# Fitting a Minibinder to a VapC Toxin

A protein surface that mixes nonpolar side chains, charged groups and exposed backbone poses a chemical problem. A binder must cover the greasy parts closely, while every polar group it takes out of water needs a new partner. The site considered here presents such a mixture across helices, strands and loops. It belongs to a VapC family toxin of a type II toxin-antitoxin system from Nostocaceae, and the sequence may represent a single domain.

Target sequence: MEWLVQFQGQIVGLDTAPLIYFIEENPNYLDVTDAFFEAMFSGEFSVVTSVLTITEVLVYPLRQGNTVLAQQYRDILLNSQGLTTIEVFPDIAENAAQLRGCLKSSLL

Starting minibinder, 81 residues: QLSEEEFIRLFLFFPATIDAIYEEVRPDEGEESEFTLSLPDNNETYRITVTVSVEDGVLIIKLPDGTELHYDLERGIMYRQ

Structure prediction before any mutation:
Amino acid sequence: MEWLVQFQGQIVGLDTAPLIYFIEENPNYLDVTDAFFEAMFSGEFSVVTSVLTITEVLVYPLRQGNTVLAQQYRDILLNSQGLTTIEVFPDIAENAAQLRGCLKSSLL
Amino acid sequence: QLSEEEFIRLFLFFPATIDAIYEEVRPDEGEESEFTLSLPDNNETYRITVTVSVEDGVLIIKLPDGTELHYDLERGIMYRQ
């Protein structure tokens, strides 16, 4: 995938959506997510995500009692080569909340 | 280019705000918007003004030193340019 070549040897941030697309095999994203995660697992680039991603992806499977799906998410987030799940420190969380508050206000 | 530590801190900051930036401000394709951010650094806070634009489905956050953070809106990944 040519779009992945730019990531070679780099660090990439992963949000929640591509993980959901990969694990739940969304047909609209299969080629992209298969390529991305195969490259990540092979060590072509390093991927980081937030510990908050764990919370976000587990909500729906836990509400549905789908323990198999919940475990698939835990396995990839906590045990994957190439993927590091990083703690969010309080100062980062507070600054992000302040920005969100300012943006919502400025739209009035 | 940003260091990995700097990128990680910005990545943790921006995904929490991406939906607010994109959904509430909605920069037109090719149009730039400026935001002043307060970024933590070793018990201090820096204020920086960034330029935000969208190009081909990629949210571009341009830092004062010319470094770009790209957020691919469809794919949900952030990367340095």

The binder meets the target mainly through its first helix, its first strand and the region around its fifth strand. Mutations are always in the binder, and each mutant is built from and compared with the current lead, initially the starting design. All structures and binding outcomes here are a model's in silico predictions, not measurements.

## 1. Met78Arg

Met78, in the binder's fifth strand, forms a backbone-to-backbone hydrogen bond with target Gly13. Replacing it with arginine brings a large predicted loss, and the mutation is dropped.

The model finds no reliable docking arrangement, so new contacts cannot be described. Arginine has the same backbone groups as methionine, which suggests that its charged side chain is poorly accommodated where the strands meet.

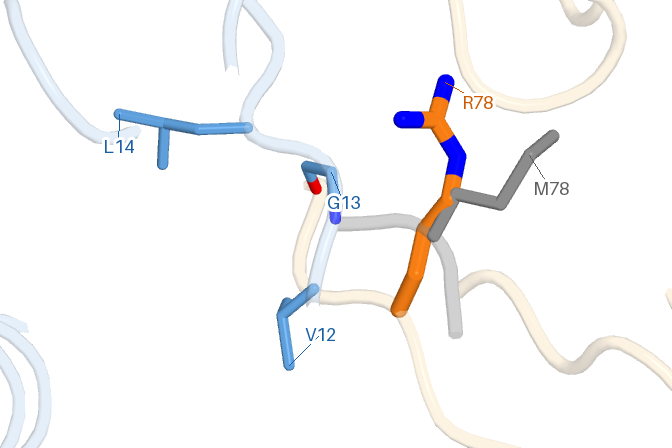
Met78Arg laid onto the earlier design's pose near target Val12, Gly13 and Leu14, with the old side chain gray, the new one orange and target residues blue. Dashes in these pictures mark polar contacts in a single prediction; a bond that most other predictions lack is treated as absent in the text.

## 2. Phe13Leu/Ile18Arg

Both positions lie in the binder's first helix. Phe13 rests against target Ile92, Asn95, Ala96 and Leu99, whereas Ile18 makes no consistent contact. The double mutant outperforms the starting design in silico and becomes the current lead.

Leu13 covers a smaller patch, target Asn95 and Ala96, and Arg18 forms a salt bridge with target Asp15. The charge pair is a plausible benefit, as is an easier fit for leucine, but neither mutation is tested alone.

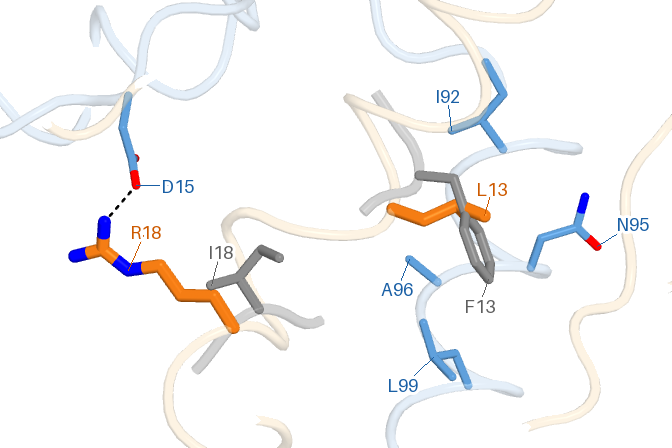
Phe13Leu/Ile18Arg with target Asp15, Ile92, Asn95, Ala96 and Leu99.

## 3. Leu39Phe

Leu39, in the binder's first strand, only grazes target Asn95. With phenylalanine here the binder is less likely to bind, by the model, so leucine stays.

The ring also just brushes Asn95. Meanwhile, binder Ile8 loses target Val48, and binder Arg9 loses its salt bridge with target Asp91. The extra bulk may disturb the binder's own packing and, through it, the placement of the helix.

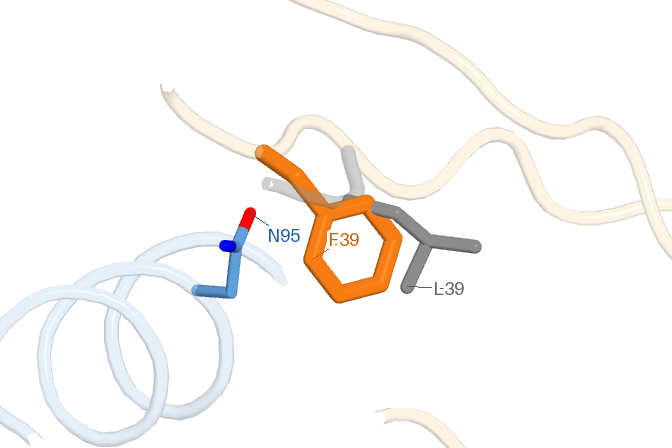
Leu39Phe beside target Asn95.

## 4. Arg80Thr

Near the binder's C-terminus, Arg80 in the fifth strand hydrogen-bonds to target Gln10. The threonine mutant underperforms badly in silico and is set aside.

Thr80 scarcely reaches Gln10, and the binder shifts on the target. Binder Glu4 loses target Ile11, and binder Phe7 loses target Ile11 and Val12, while neighboring helix residues pick up other contacts. A short, neutral side chain seems unable to replace a long, basic one at this end of the interface.

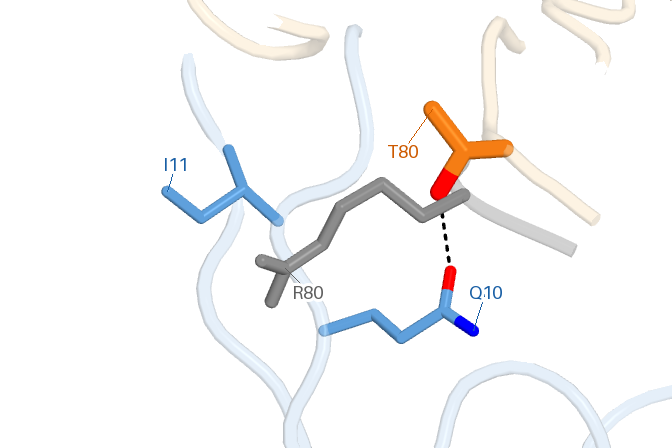
Arg80Thr with target Gln10 and Ile11.

## 5. Ala16Leu

Ala16, in the binder's first helix, makes only glancing contact with target Arg100. Leucine yields a predicted gain and is carried forward in the current lead.

Leu16 nestles against target Leu52 and Ala96, and its backbone hydrogen-bonds to target Arg100. Binder Arg18 also gains a salt bridge with target Glu56. Leucine probably fills nonpolar space that alanine's methyl group leaves empty, and it suits a helix well.

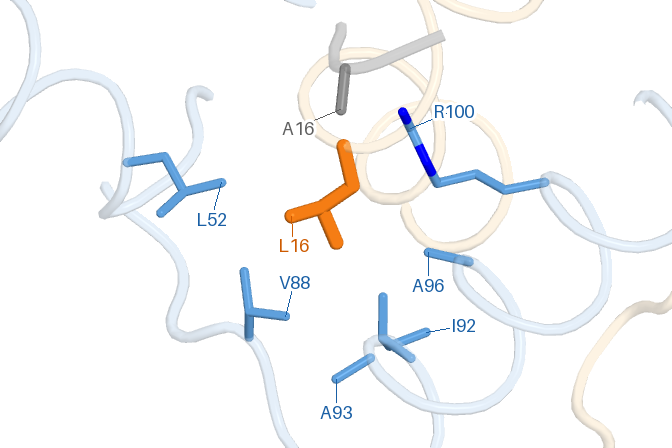
Ala16Leu among target Leu52, Val88, Ile92, Ala93, Ala96 and Arg100.

## 6. Arg18Tyr/Glu24Phe

In the binder's first helix, Arg18 pairs with target Asp15 and Glu56, and Glu24 lies against target Leu103. Making both aromatic leaves predicted binding essentially unchanged, and the pair is not adopted.

Tyr18 finds no lasting partner, while Phe24 still touches Leu103. Binder Leu12 and Leu16 gain contact with target Ile92. Better nonpolar packing may offset the lost salt bridges, or both mutations may simply matter little.

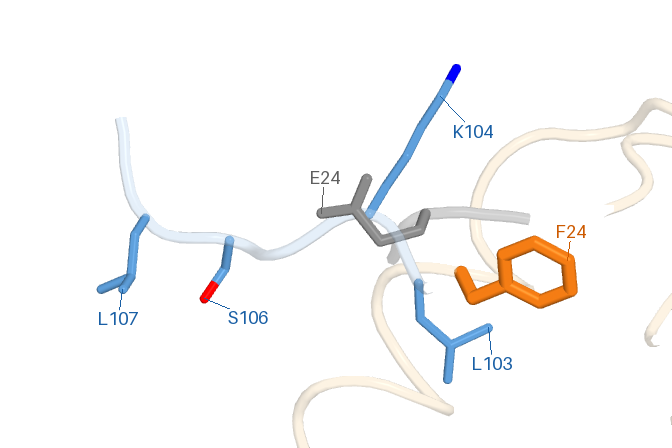
Glu24Phe with target Leu103, Lys104, Ser106 and Leu107.

## 7. Pro15Arg

Pro15 sits in the binder's first helix, lightly touching target Ser50 and Leu52. The arginine mutant is more likely to bind, by the model, and takes over as the current lead.

Arg15 lies along target Asp15, forms salt bridges with it and with target Glu56, and hydrogen-bonds to target Thr16. Its long, positive side chain appears well matched to this acidic patch. Removing proline also restores a backbone NH, which may help the helix.

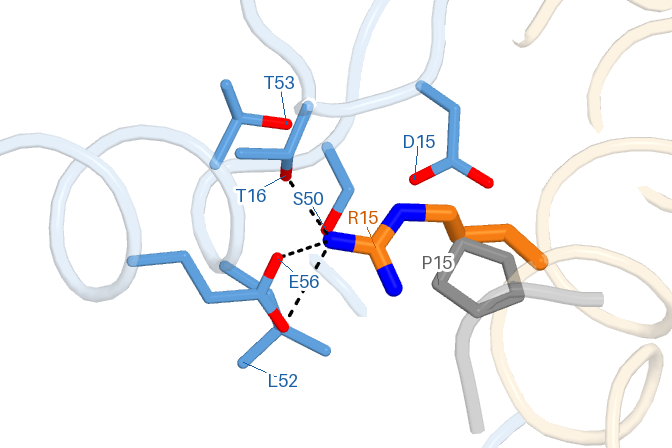
Pro15Arg with target Asp15, Thr16, Ser50, Leu52, Thr53 and Glu56.

## 8. Ser38Asp/Leu39Ile

These neighbors in the binder's first strand both lie near target Asn95: Ser38 hydrogen-bonds to it through the backbone, and Leu39 brushes it. The mutant performs on a par with the current lead in silico and is not kept.

Asp38 preserves the backbone bond, and Ile39 has no regular target contact. The tolerance is understandable, since that bond needs no particular side chain and isoleucine matches leucine in size.

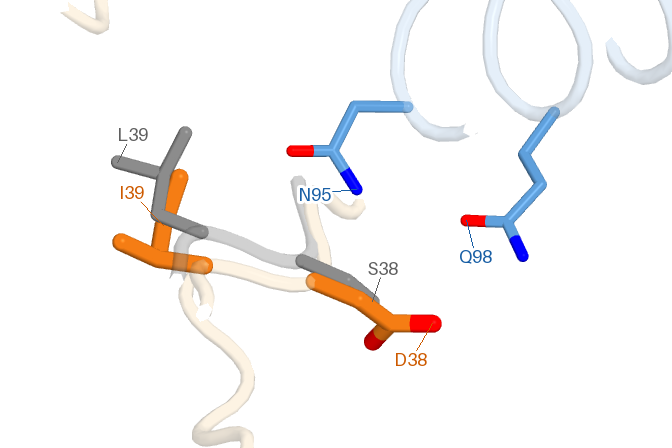
Ser38Asp/Leu39Ile near target Asn95 and Gln98.

## 9. Met78Gln

Binder Met78, whose backbone pairs with target Gly13, now becomes glutamine, a polar residue of similar length. The predicted loss is large, and methionine is retained.

Gln78 keeps the backbone bond. Binder Arg15 no longer packs against target Asp15, and binder Tyr79 loses target Gln6, but other contacts appear, and these shifts hardly explain so large an effect. Together with the arginine mutant, the result suggests that position 78 needs a nonpolar side chain.

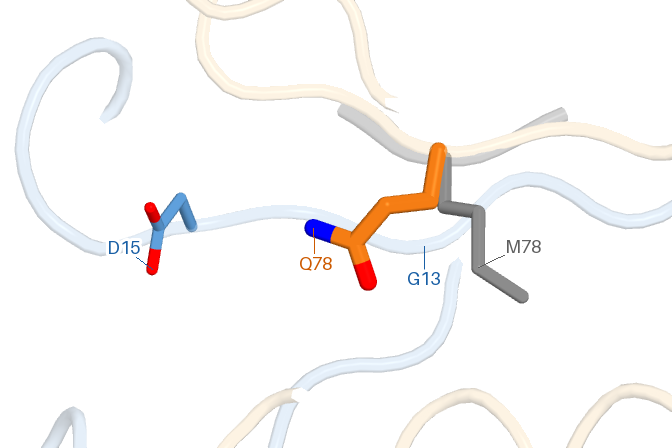
Met78Gln with target Gly13 and Asp15.

## 10. Pro40Arg

Pro40, in the binder's first strand, rests on target Asp91 and Ile92. Arginine produces neither a clear predicted gain nor a loss, so the current lead stands.

Arg40 trades that packing for a salt bridge with Asp91. If the pair is exposed to water, it may be worth little more than the contacts it replaces.

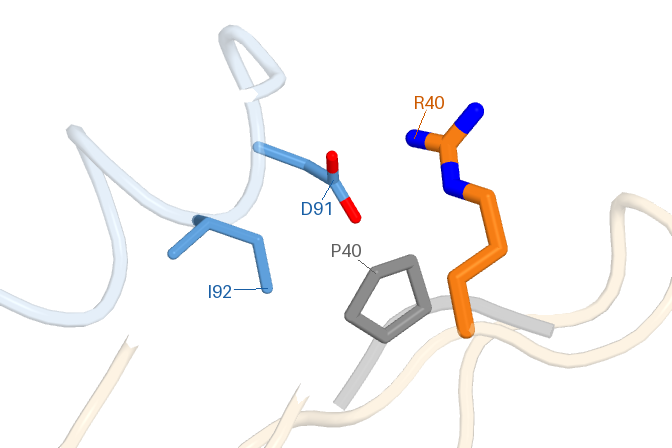
Pro40Arg with target Asp91 and Ile92.

## 11. Phe11Ser

Phe11 extends from the binder's first helix onto target Gly13, Leu14, Val48 and Thr49, all strand residues. The serine mutant underperforms in silico and is discarded.

Ser11 has no persistent contact with the target. Glycine's lack of a side chain leaves room for a broad ring, and a small hydroxyl-bearing residue probably leaves that surface uncovered.

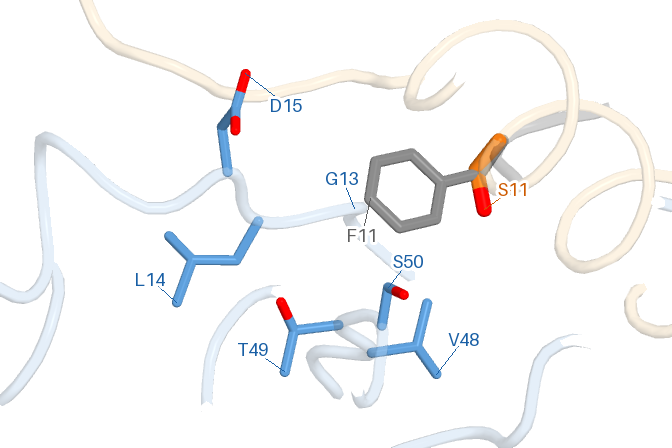
Phe11Ser with target Gly13, Leu14, Asp15, Val48, Thr49 and Ser50.

## 12. Arg75Met

Arg75, in the loop before the binder's fifth strand, lies against target Trp3. Methionine makes the design less likely to bind, by the model, and arginine remains.

Met75 settles on target Tyr29 and Val32 instead. Arginine's flat, positive end can interact favorably with a tryptophan ring, and the new nonpolar contacts may not repay giving that up.

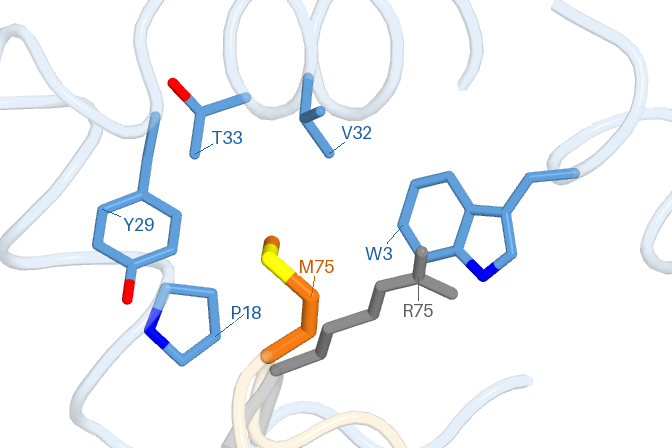
Arg75Met among target Trp3, Pro18, Tyr29, Val32 and Thr33.

## 13. Arg18Ile/Ala20Pro

In the binder's first helix, Arg18 forms a salt bridge with target Asp15, and Ala20 sits against target Arg100. Changing both causes a severe predicted loss, and neither mutation goes forward.

Ile18 only skims Arg100, and Pro20 has no stable contact. Binder Thr17, Glu24 and Leu37 also lose target Ala96, Leu103 and Leu99, respectively. Distortion of the helix by proline is a reasonable suspect, especially as Arg18 was replaced without net cost in mutant 6, but the two effects are not separated.

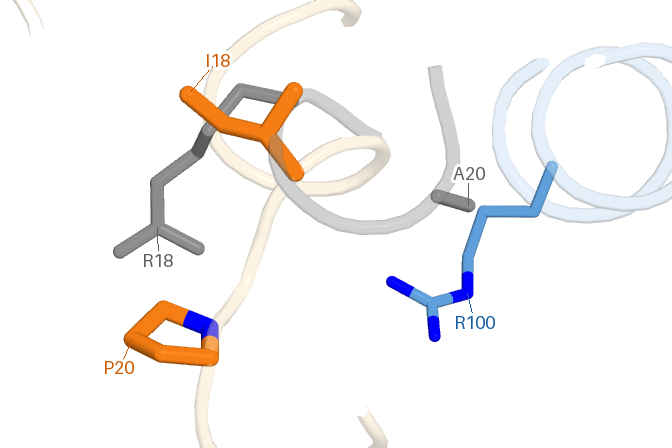
Arg18Ile/Ala20Pro near target Arg100, with the old binder laid onto the new pose.

## 14. Arg80Lys

In the current lead, binder Arg80 only lightly contacts target Gln10. With lysine, the design is about as likely to bind, by the model, and no change is made.

Lys80 touches Gln10 just as faintly. Given the threonine result, length or positive charge seems to matter more here than a specific hydrogen bond.

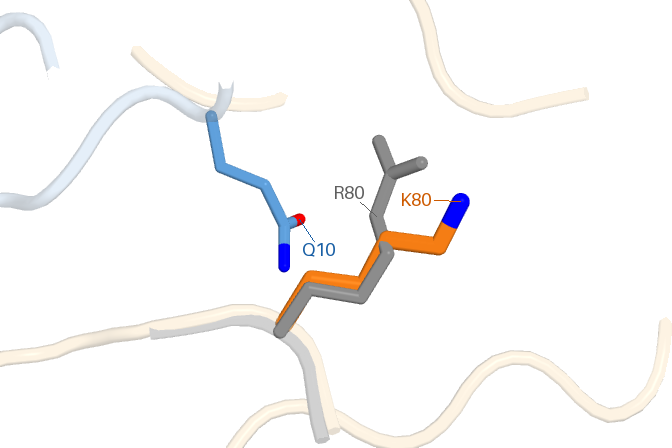
Arg80Lys beside target Gln10.

## 15. Pro40Met

Binder Pro40, packed against target Asp91 and Ile92, is replaced by flexible, nonpolar methionine. The in silico result is a draw, and proline stays.

Met40 makes only marginal contact with Asp91. Since proline, arginine and methionine fare alike, this position probably contributes little to predicted binding.

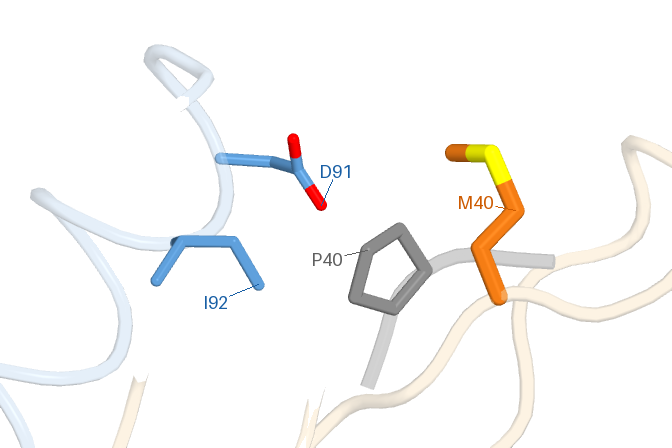
Pro40Met with target Asp91 and Ile92.

## 16. Phe35Leu

Phe35, in the binder's first strand, covers target Leu99 and Leu103. Leucine leaves the prediction about level and is not taken up.

Leu35 keeps Leu99 but no longer reaches Leu103, while binder Leu16 and Ala20 gain backbone hydrogen bonds to target Arg100 and Ser105, respectively. A smaller nonpolar group appears sufficient on this target helix.

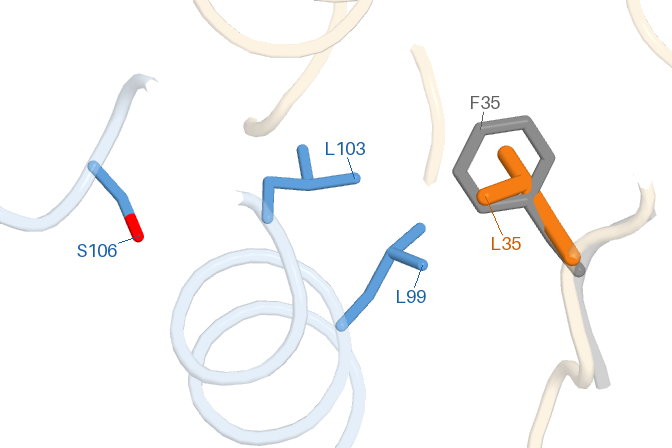
Phe35Leu with target Leu99, Leu103 and Ser106.

## 17. Phe35Tyr

This mutation adds a hydroxyl to the ring of binder Phe35, which lies on target Leu99 and Leu103. The mutant matches the current lead in silico without displacing it.

Tyr35 retains contact with both leucines. The ring presumably does the same work, with the hydroxyl adding little.

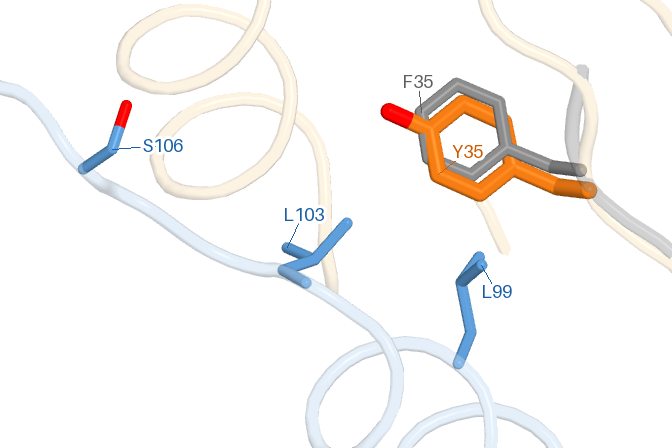
Phe35Tyr with target Leu99, Leu103 and Ser106.

## The final design

The best design overall is mutant 7, which carries Phe13Leu/Pro15Arg/Ala16Leu/Ile18Arg, all in the first helix. It far outperforms the starting design in silico, and its interface is predicted with confidence.

Final sequence: QLSEEEFIRLFLLFRLTRDAIYEEVRPDEGEESEFTLSLPDNNETYRITVTVSVEDGVLIIKLPDGTELHYDLERGIMYRQ

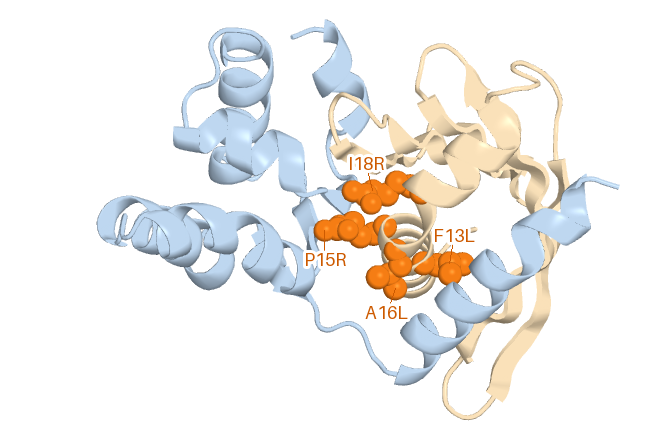
The final complex, with the target pale blue, the binder pale orange and side chains that differ from the start shown as orange spheres.

## What the target asks of a binder

The predictions favor a continuous helix that matches nonpolar and acidic patches separately. Binder position 11 suits a large nonpolar group such as phenylalanine over target Gly13, Leu14, Val48 and Thr49, and position 16 suits leucine near target Ala96. Arginine at 15 complements target Asp15 and Glu56. Leucine at 13 and arginine at 18 are favored as a pair, although their separate worth is unresolved.

The other main element is the binder's fifth strand, where the backbones of Gly76 and Met78 pair with target Asp15 and Gly13, and Ile77 packs against target Trp3, Phe7, Val12 and Phe36. Here the model prefers methionine at 78, a long basic residue at 80, and arginine at 75 beside target Trp3. The binder's first strand is more permissive: position 35 accepts phenylalanine, leucine or tyrosine, and position 40 tolerates quite different chemistries.

The predictions argue against polar or charged replacements at binder position 78, small polar residues at 11 or 80, methionine at 75, an aromatic ring at 39 and, more tentatively, proline within the binding helix.